The binder covers a surface of the UspA domain-containing protein from Hamiltosporidium that is built from helices, a strand and nearby loops. Lysines and arginines lie among its hydrophobic patches, and the loops contribute some acidic side chains.

Target sequence: MKTIAYIFSKCDSNLPQIKWSIKEYIQPQIHQICLLYCLPERWYAINDPRTLLMCTNICKSDYSIRKKKISNYLNDIEKIIIKEFNSDIKVKKLIICGDEKYKLRAVLSSLNVEIVILGPDTLTDGLSKYFKKSLDEFVTNDINIPVLRVPDFRKSKKGGFYL

The starting minibinder has 85 residues and meets this surface with its first two helices: SNNEAVKELMEQQKKKMRNGVEFFKNNPASVEEIENGKDFLKDMVNDILEDFDDIMSEKDKKELVKEARKALKELDKLIKEREKQ

This is the structural model for those sequences.
């Protein structure tokens, strides 16, 4: 069983990578899906433990709200995939919060990931100010997994959100 | 490589816990701040156990929990010391 991993860093309503994959790449007999959401460490961890722990109450409330929003977002993407394949496909969902270098390496290495598929704007500027490599560079060069970045095949005249 | 990447994560998480405990030992922090640190440590460990459940071995999970319990006991001891002052 080979894994296709999708990495997200925001709850974008435009999902060309999912739409393209359903039509052109996913084979439910061969593939399982991993939906990975990276919540950058700036929400939880500053390298100074005192600063982190002094902000915990505010960060804790914000984290709980944000994790629920992200969980709902990933659940919605899961529903789209399962509907297209009549529930014959496994979908795994993971939220990575902080320590992205170590957590991404552990997940992508452990799940027999054959390819990482990204949306057009996913983390092109890097994971955080403390992890300066772009996601493409990190996955390709440090983990040795192919990356496919799917463009937005549709032009939005209004620039709004759409599915 | 799959066990190696998980071991690197485990060692990094253990180091993070040790550094947090040492920070509180070596710096003036209120009991409330230390209690918030305990809650954060619990949340951090529970997130890893939940998210990496099928990636980590049972031995790795037990080891992480053991290290977390050690850190929490040290913080509890520190809280009791600070409450006496």
């Amino acid at each position: 069983m080979k894994t296709i991993a999708y990495i997200f860093s925001k709850c974008d309503s435009n999902l060309p990578q999912i739409k393209w994959s359903i039509k052109e790449y996913i084979q439910p007999q061969i593939h399982q899906i991993c939906l990975l959401y990276c919540l950058p460490e700036r929400w939880y961890a500053i390298n100074d433990p005192r600063t982190l722990l002094m902000c915990t109450n505010i960060c804790k409330s914000d984290y709980s709200i944000r994790k629920k929003k992200i969980s709902n977002y990933l659940n919605d993407i899961e529903k789209i995939i399962i509907k297209e394949f009549n529930s014959d496909i496994k979908v795994k969902k993971l939220i990575i919060c902080g320590d992205e270098k170590y957590k991404l390496r552990a997940v992508l290495s452990s799940l027999n990931v054959e390819i990482v598929i990204l949306g057009p704007d996913t983390l092109t500027d890097g994971l955080s100010k403390y992890f300066k490599k772009s996601l493409d560079e990190f996955v390709t060069n440090d983990i040795n997994i192919p990356v496919l970045r799917v463009p937005d095949f549709r032009k939005s005249k209004k620039g709004g959100f759409y599915l | 490589s799959n066990n190696e990447a998980v071991k690197e994560l485990m060692e990094q998480q253990k180091k993070k816990m040790r550094n947090g405990v040492e920070f509180f030992k070596n710096n003036p922090a209120s009991v409330e701040e230390i209690e918030n640190g305990k809650d954060f440590l619990k949340d951090m460990v529970n997130d890893i156990l939940e998210d990496f459940d099928d990636i980590m071995s049972e031995k790795d999970k037990k080891e992480l929990v053991k290290e977390a319990r050690k850190a929490l006991k040290e913080l509890d001891k520190l809280i009791k010391e600070r409450e006496k002052q």

All structures and binding effects described here are computed, and none has been measured. A script chooses the edits. Edited residues always belong to the binder, and the partners they touch belong to the target.

## Design 1

Gln12 goes to Glu and Phe24 to Leu, both in helix 1. Gln12 hydrogen-bonds to target Asp99 and rests against Tyr102, while Phe24 grazes Leu53. The result is a poorer predicted binder than the start. Leu24 settles against Leu53, and Glu12 keeps Tyr102 but puts a negative charge beside Asp99. Trading a hydrogen bond for repulsion is the likely cost.

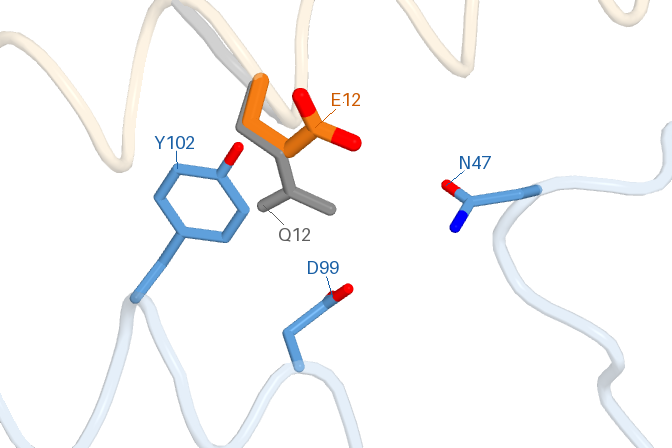
Gln12 to Glu, with the old side chain gray, the new one orange, and target Asn47, Asp99 and Tyr102 blue. These views use one predicted model apiece and draw its polar contacts as dashes; a bond that most other predictions lack is treated as absent in the text.

## Design 2

The edits are Ala5 to Met, Pro28 to Leu and Phe52 to Leu. Ala5 in helix 1 touches target Arg105, Pro28 in the loop has no regular partner, and Phe52 in helix 2 lies against Lys103 and Val107. The calculation strongly disfavors this set. Met5 retains Arg105, but Leu52 only skims Ile96, Lys103 and Val107. Leucine may fill this patch poorly, and new salt bridges elsewhere do not rescue the design.

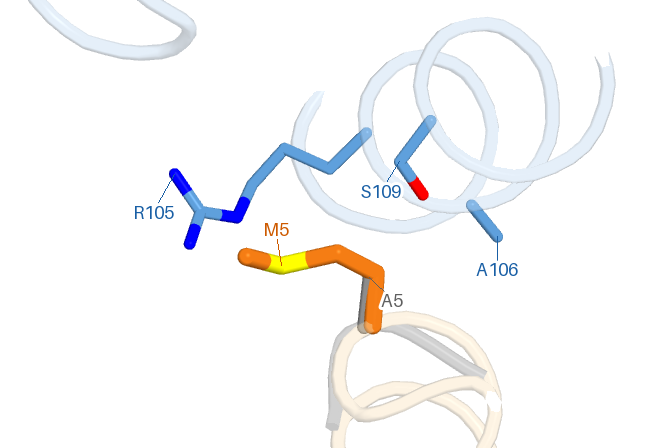
Ala5 to Met beside target Arg105, Ala106 and Ser109.

## Design 3

Here Ala5 goes to Trp, Pro28 to Glu and Gly37, in helix 2, to Ile. Only Ala5 has a consistent partner, target Arg105. Binding is predicted to weaken greatly, and the binder cannot be placed reliably. Tryptophan might be too bulky for alanine's site, but there are no contacts to check that against.

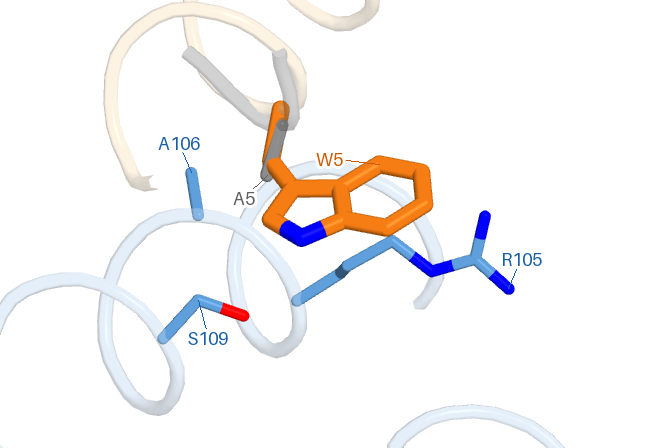
Ala5 to Trp with target Arg105, Ala106 and Ser109.

## Design 4

In helix 2, Asn36 goes to His and Ile55 to Lys. Asn36 has no settled partner, whereas Ile55 sits against target Val107 and Ser110. This design underperforms the start in silico. His36 reaches Thr56, but Lys55 keeps only Ser110. A charged side chain is probably a poor substitute for isoleucine against hydrophobic Val107.

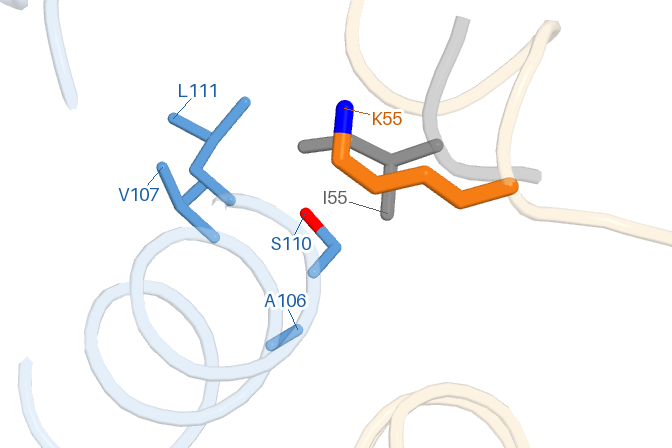
Ile55 to Lys near target Ala106, Val107, Ser110 and Leu111.

## Design 5

This design changes Glu8 to Asp, Gln13 to Ser and Asp54 to Gln. In helix 1, Glu8 brushes target Tyr102 and Arg105, and Gln13 hydrogen-bonds to Asp99. In helix 2, Asp54 forms a salt bridge with Lys92. The edits are expected to reduce affinity sharply, and no dependable binding geometry emerges. Serine may be too short to reach Asp99, and neutral glutamine cannot preserve the salt bridge.

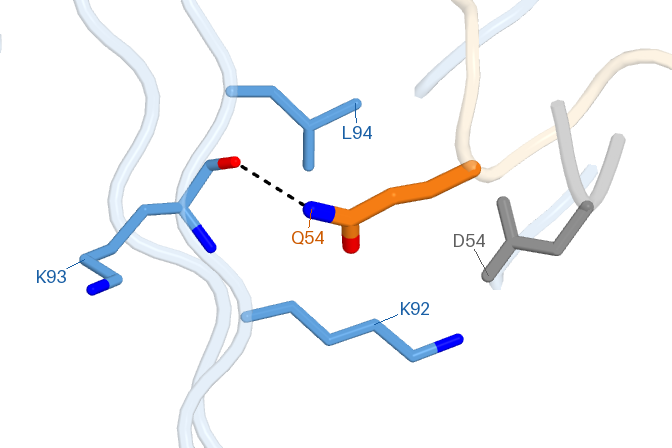
Asp54 to Gln alongside target Lys92, Lys93 and Leu94.

## Design 6

Lys16 goes to Gln, Phe24 to Tyr and Phe52 to Trp. Lys16 in helix 1 pairs with the charge of target Asp99, Phe24 grazes Leu53, and Phe52 covers Lys103 and Val107. This is a much poorer predicted binder, and it shifts on the target. Gln16 touches Asn47, Tyr24 meets target Leu52 and Leu53, and Trp52 adds Leu94. The lost salt bridge, the bulkier tryptophan or both could be responsible.

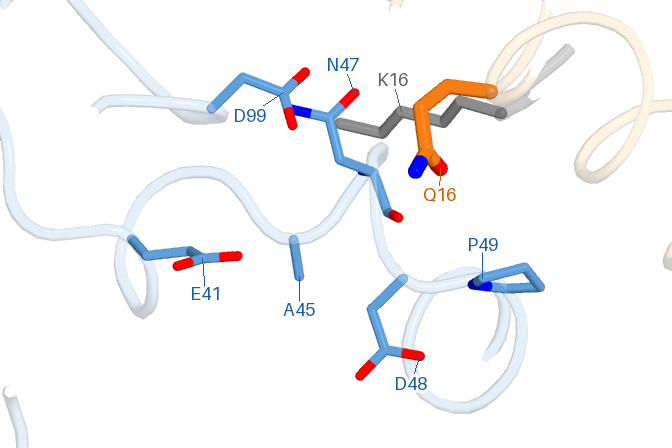
Lys16 to Gln among target residues including Glu41, Asn47 and Asp99.

## Design 7

The edits are Gln13 to Asn, Asp39 to Asn and Asp43 to His. Gln13 bonds to target Asp99, while in helix 2 Asp39 forms a salt bridge with Lys60 and Asp43 lightly touches it. The combination is heavily disfavored by the calculation. Asn39 and His43 do not hold Lys60, Asn13 hardly reaches Asp99, and binder Gln12 loses its hydrogen bond there too. Loosening two polar anchors at once probably explains the drop.

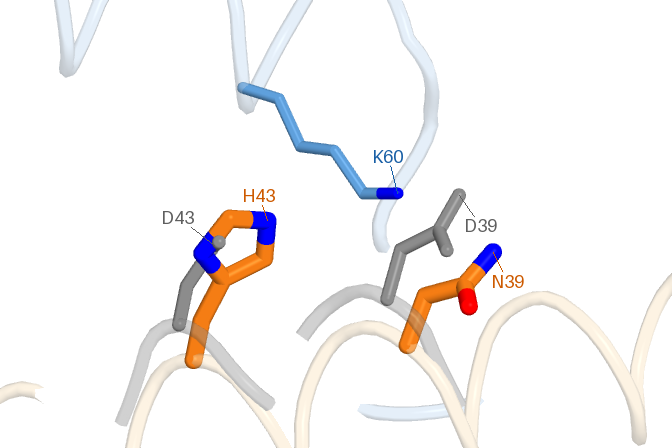
Asp43 to His and Asp39 to Asn with target Lys60.

## Design 8

Asn2 goes to Tyr and Gln13 to Lys. Asn2, at the start of helix 1, has no lasting contact, and Gln13 hydrogen-bonds to target Asp99. Predicted binding is far weaker, and the binder's placement is uncertain. Lysine could in principle pair with aspartate, so charge gives no simple explanation, and no contacts are available to supply one.

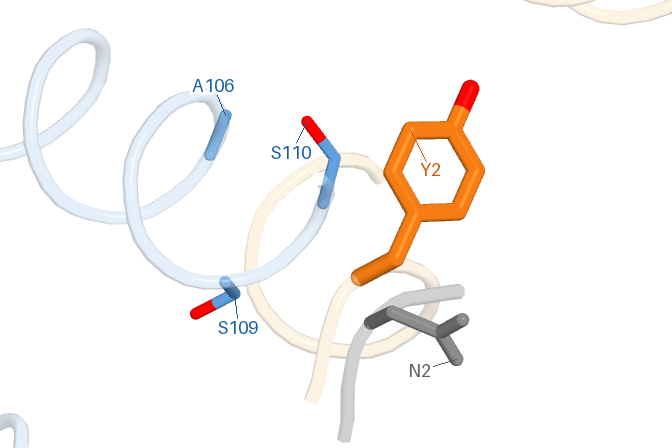
Asn2 to Tyr near target Ala106, Ser109 and Ser110.

## Design 9

Gln12 to Met is paired with Phe40 to Leu. Gln12 engages target Asp99 and Tyr102, and Phe40 in helix 2 just reaches Tyr44. The pair is expected to reduce affinity. Leu40 rests against Tyr44 and Thr56, while Met12 keeps Tyr102 without bonding to Asp99. This suggests that packing alone is not enough at position 12, though the edit is not tested alone.

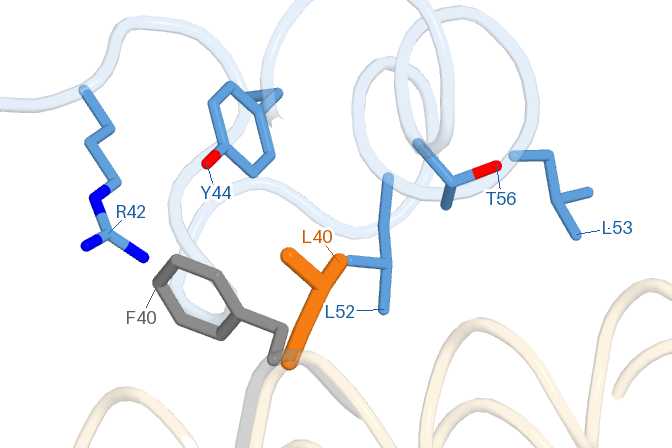
Phe40 to Leu with target Arg42, Tyr44, Leu52, Leu53 and Thr56.

## Design 10

Asn2 goes to Ala and Phe52 to Met. Asn2 lacks a regular partner, and Phe52 lies against target Lys103 and Val107. Predicted binding is essentially unchanged, so the start remains the best design so far. Ala2 tucks against Ser109 and Ser110, and Met52 keeps both of phenylalanine's partners. Flexible methionine seems able to stand in for the ring.

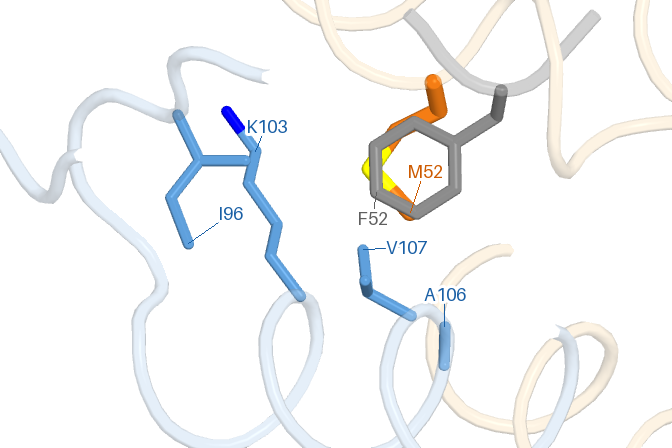
Phe52 to Met beside target Ile96, Lys103, Ala106 and Val107.

## Design 11

This design takes Pro28 to Ala, Phe40 to Asp and Asp51 to Arg. Pro28 makes no persistent contact, Phe40 skims target Tyr44, and Asp51 in helix 2 leans on Leu94. It underperforms badly in silico, leaving no trustworthy model of the complex. Arginine may be repelled by the target's lysines, and aspartate may not suit the surroundings of a phenylalanine.

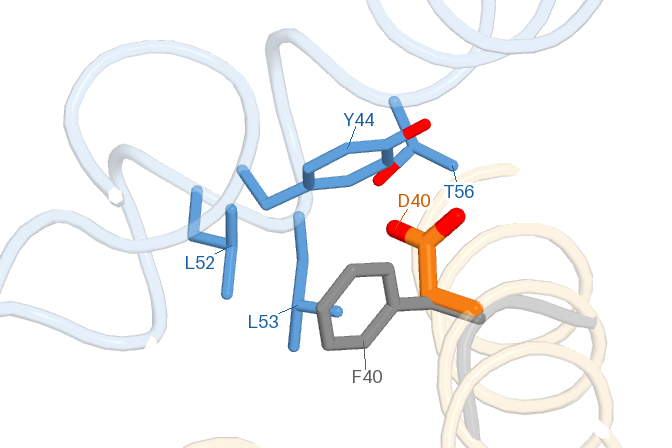
Phe40 to Asp, overlaid on the earlier design's pose, with target Tyr44, Leu52, Leu53 and Thr56.

## Design 12

Ser1 goes to Asp, Phe24 to Asp and Glu33 to Gly. Ser1 and Phe24 make glancing contact with target Ser109 and Leu53, respectively, and Glu33 has no fixed partner. The calculation strongly disfavors the result and cannot settle where the binder sits. So little contact is at stake that the cause may lie in the binder's fold, since aspartate and glycine both tend to destabilize helices.

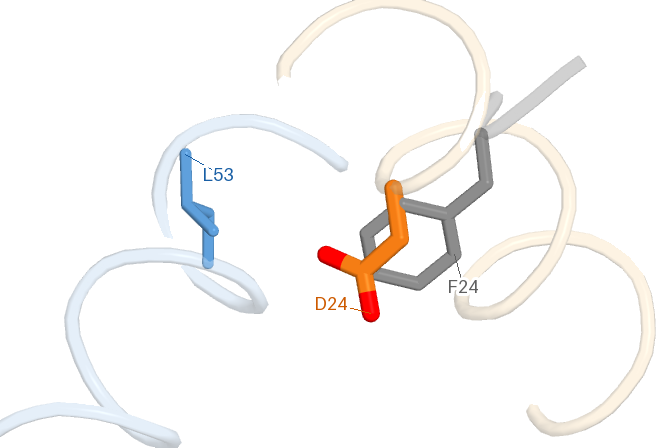
Phe24 to Asp next to target Leu53.

## Design 13

Gln12 goes to His and Phe52 to Met. Gln12 bonds to target Asp99 and touches Tyr102, and Phe52 covers Lys103 and Val107. This is a better predicted binder and becomes the best design so far, with both edits carried forward.

His12 keeps the hydrogen bond and lies against both Asp99 and Tyr102, while Met52 holds Lys103 and Val107. Binder Asp51 gains contact with Ile96 and a hydrogen bond to the Cys97 backbone, and binder Glu50 pairs with Lys67. Histidine plausibly offers the polar bond that methionine at 12 lacks, without glutamate's repulsion. The even outcome of design 10, which also has Met52, points toward His12 but does not isolate it.

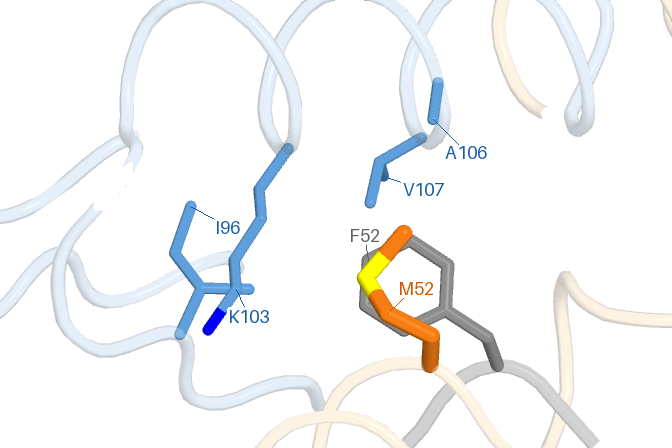
Phe52 to Met amid target Ile96, Lys103, Ala106 and Val107.

## Design 14

The edits are Phe23 to Asp, Gly37 to Tyr and Asp43 to Lys. In design 13, Phe23 in helix 1 rests on target Pro49 and Arg50, Gly37 has no regular partner, and Asp43 forms a salt bridge with Lys60. Predicted affinity stays about level, and the edits are not kept. Asp23 retains Pro49 and pairs with Arg50 but sits near the like charge of Asp48. Tyr37 reaches Pro49, and Lys43 touches Lys60 without a salt bridge. Gains and losses appear to cancel.

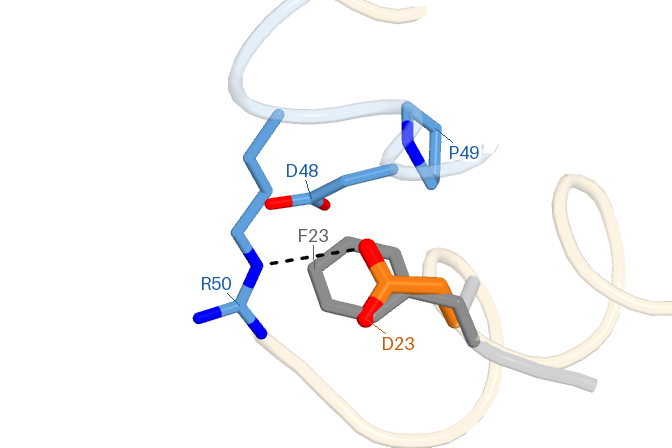
Phe23 to Asp with target Asp48, Pro49 and Arg50.

## Design 15

Ala5 goes to Val, Lys16 to Leu and Ile55 to Phe. Ala5 touches target Arg105, Lys16 pairs with Asp99, and Ile55 sits among Ala106, Val107, Ser110 and Leu111. The set is predicted to weaken binding greatly relative to design 13. Val5 adds Ala106, Phe55 exchanges Ala106 for Leu94, and Leu16 finds no lasting partner. As in design 6, losing the salt bridge to Asp99 is a likely contributor.

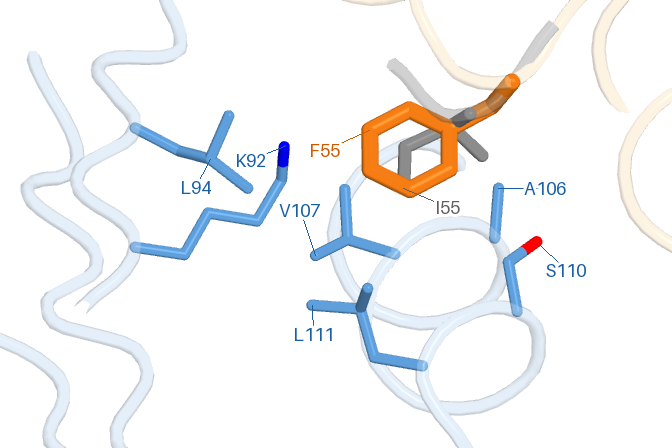
Ile55 to Phe among target residues including Leu94, Val107, Ser110 and Leu111.

## Design 16

Here Asn2 goes to Ala, Leu41 to Asn and Asp51 to Glu. Asn2 brushes target Ser109 and Ser110, and Leu41 in helix 2 has no stable partner. Asp51 pairs with Lys67 and Lys103, touches Ile96 and bonds to the Cys97 backbone. The result outperforms design 13 in silico and becomes the best design so far.

Ala2 sits against both serines, and Asn41 remains unengaged. Glu51 gives up Lys67 but keeps the other contacts and also lies along Lys103. Binder Lys16 and Asp39 gain salt bridges to target Glu41 and Lys60, respectively. The longer acid and the small alanine may both fit more closely, though their effects cannot be separated.

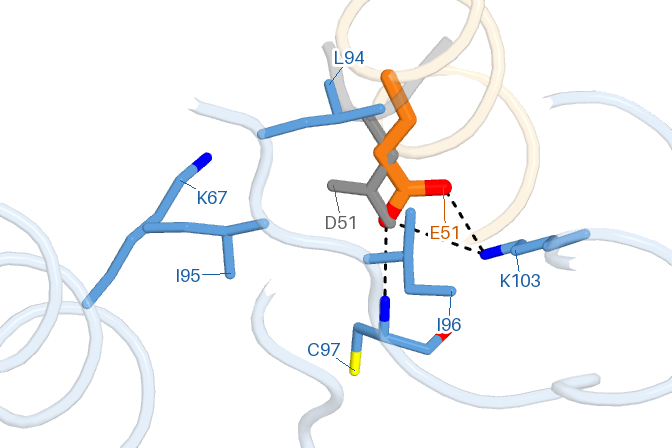
Asp51 to Glu with target residues including Lys67, Ile96, Cys97 and Lys103.

## Design 17

Asn27 goes to Ser and Glu33 to Gln. Asn27 in the loop has no consistent partner, and Glu33 in helix 2 grazes target Arg50. The calculation has no clear preference between this and design 16, which is retained. Ser27 stays unengaged, and Gln33 picks up Leu53 as binder Asn36 loses it, perhaps an even trade. The salt bridge from binder Lys16 to target Glu41 also disappears.

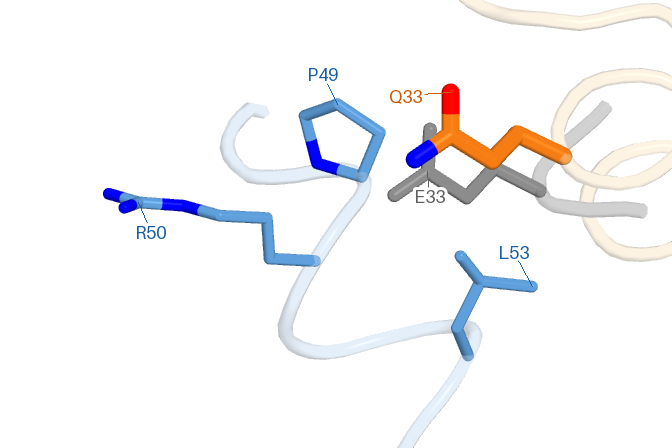
Glu33 to Gln near target Pro49, Arg50 and Leu53.

## What the target wants

The best design overall is design 16, a better predicted binder than the start, with a confidently modelled interface. It carries Asn2 to Ala, Gln12 to His, Leu41 to Asn, Asp51 to Glu and Phe52 to Met.

Final sequence: SANEAVKELMEHQKKKMRNGVEFFKNNPASVEEIENGKDFNKDMVNDILEEMDDIMSEKDKKELVKEARKALKELDKLIKEREKQ

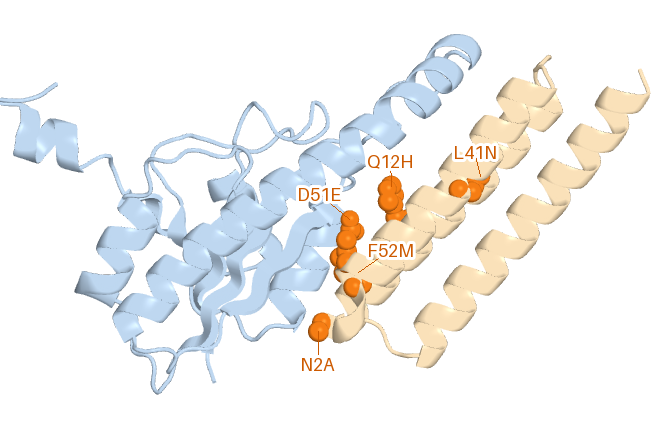
The whole final complex, with the target pale blue, the binder pale orange and the side chains that differ from the start as orange spheres.

Because the edits come in groups, preferences at single positions are inferences. On helix 1, the predictions favor surrounding target Asp99 with hydrogen-bond donors and positive charge, supplied by His12, Gln13 and Lys16. Every design that replaces Gln13 or Lys16 is a far poorer predicted binder. Small alanines at binder positions 2 and 5, together with Leu9, fit along the target helix that runs through Tyr102 and Ser110.

On helix 2, the predictions favor acids facing the target's basic residues: Asp39 with Lys60, Asp43 and Asp47 with Arg42, Glu50 with Lys67, and Asp54 with Lys92. Binder Glu51 both pairs with Lys103 and bonds to the Cys97 backbone. Target Val107 is best served by hydrophobic cover, from Met or Phe at binder position 52 and Ile at 55.

The predictions argue against an acidic or purely nonpolar side chain at binder position 12, lysine at 55, and neutralizing the acids that face target Lys60. Larger residues at 5, and Leu or Trp at 52, appear only in strongly disfavored designs. Above all, they favor keeping the polar network around target Asp99 intact, since extra packing elsewhere never makes up for disrupting it in these designs.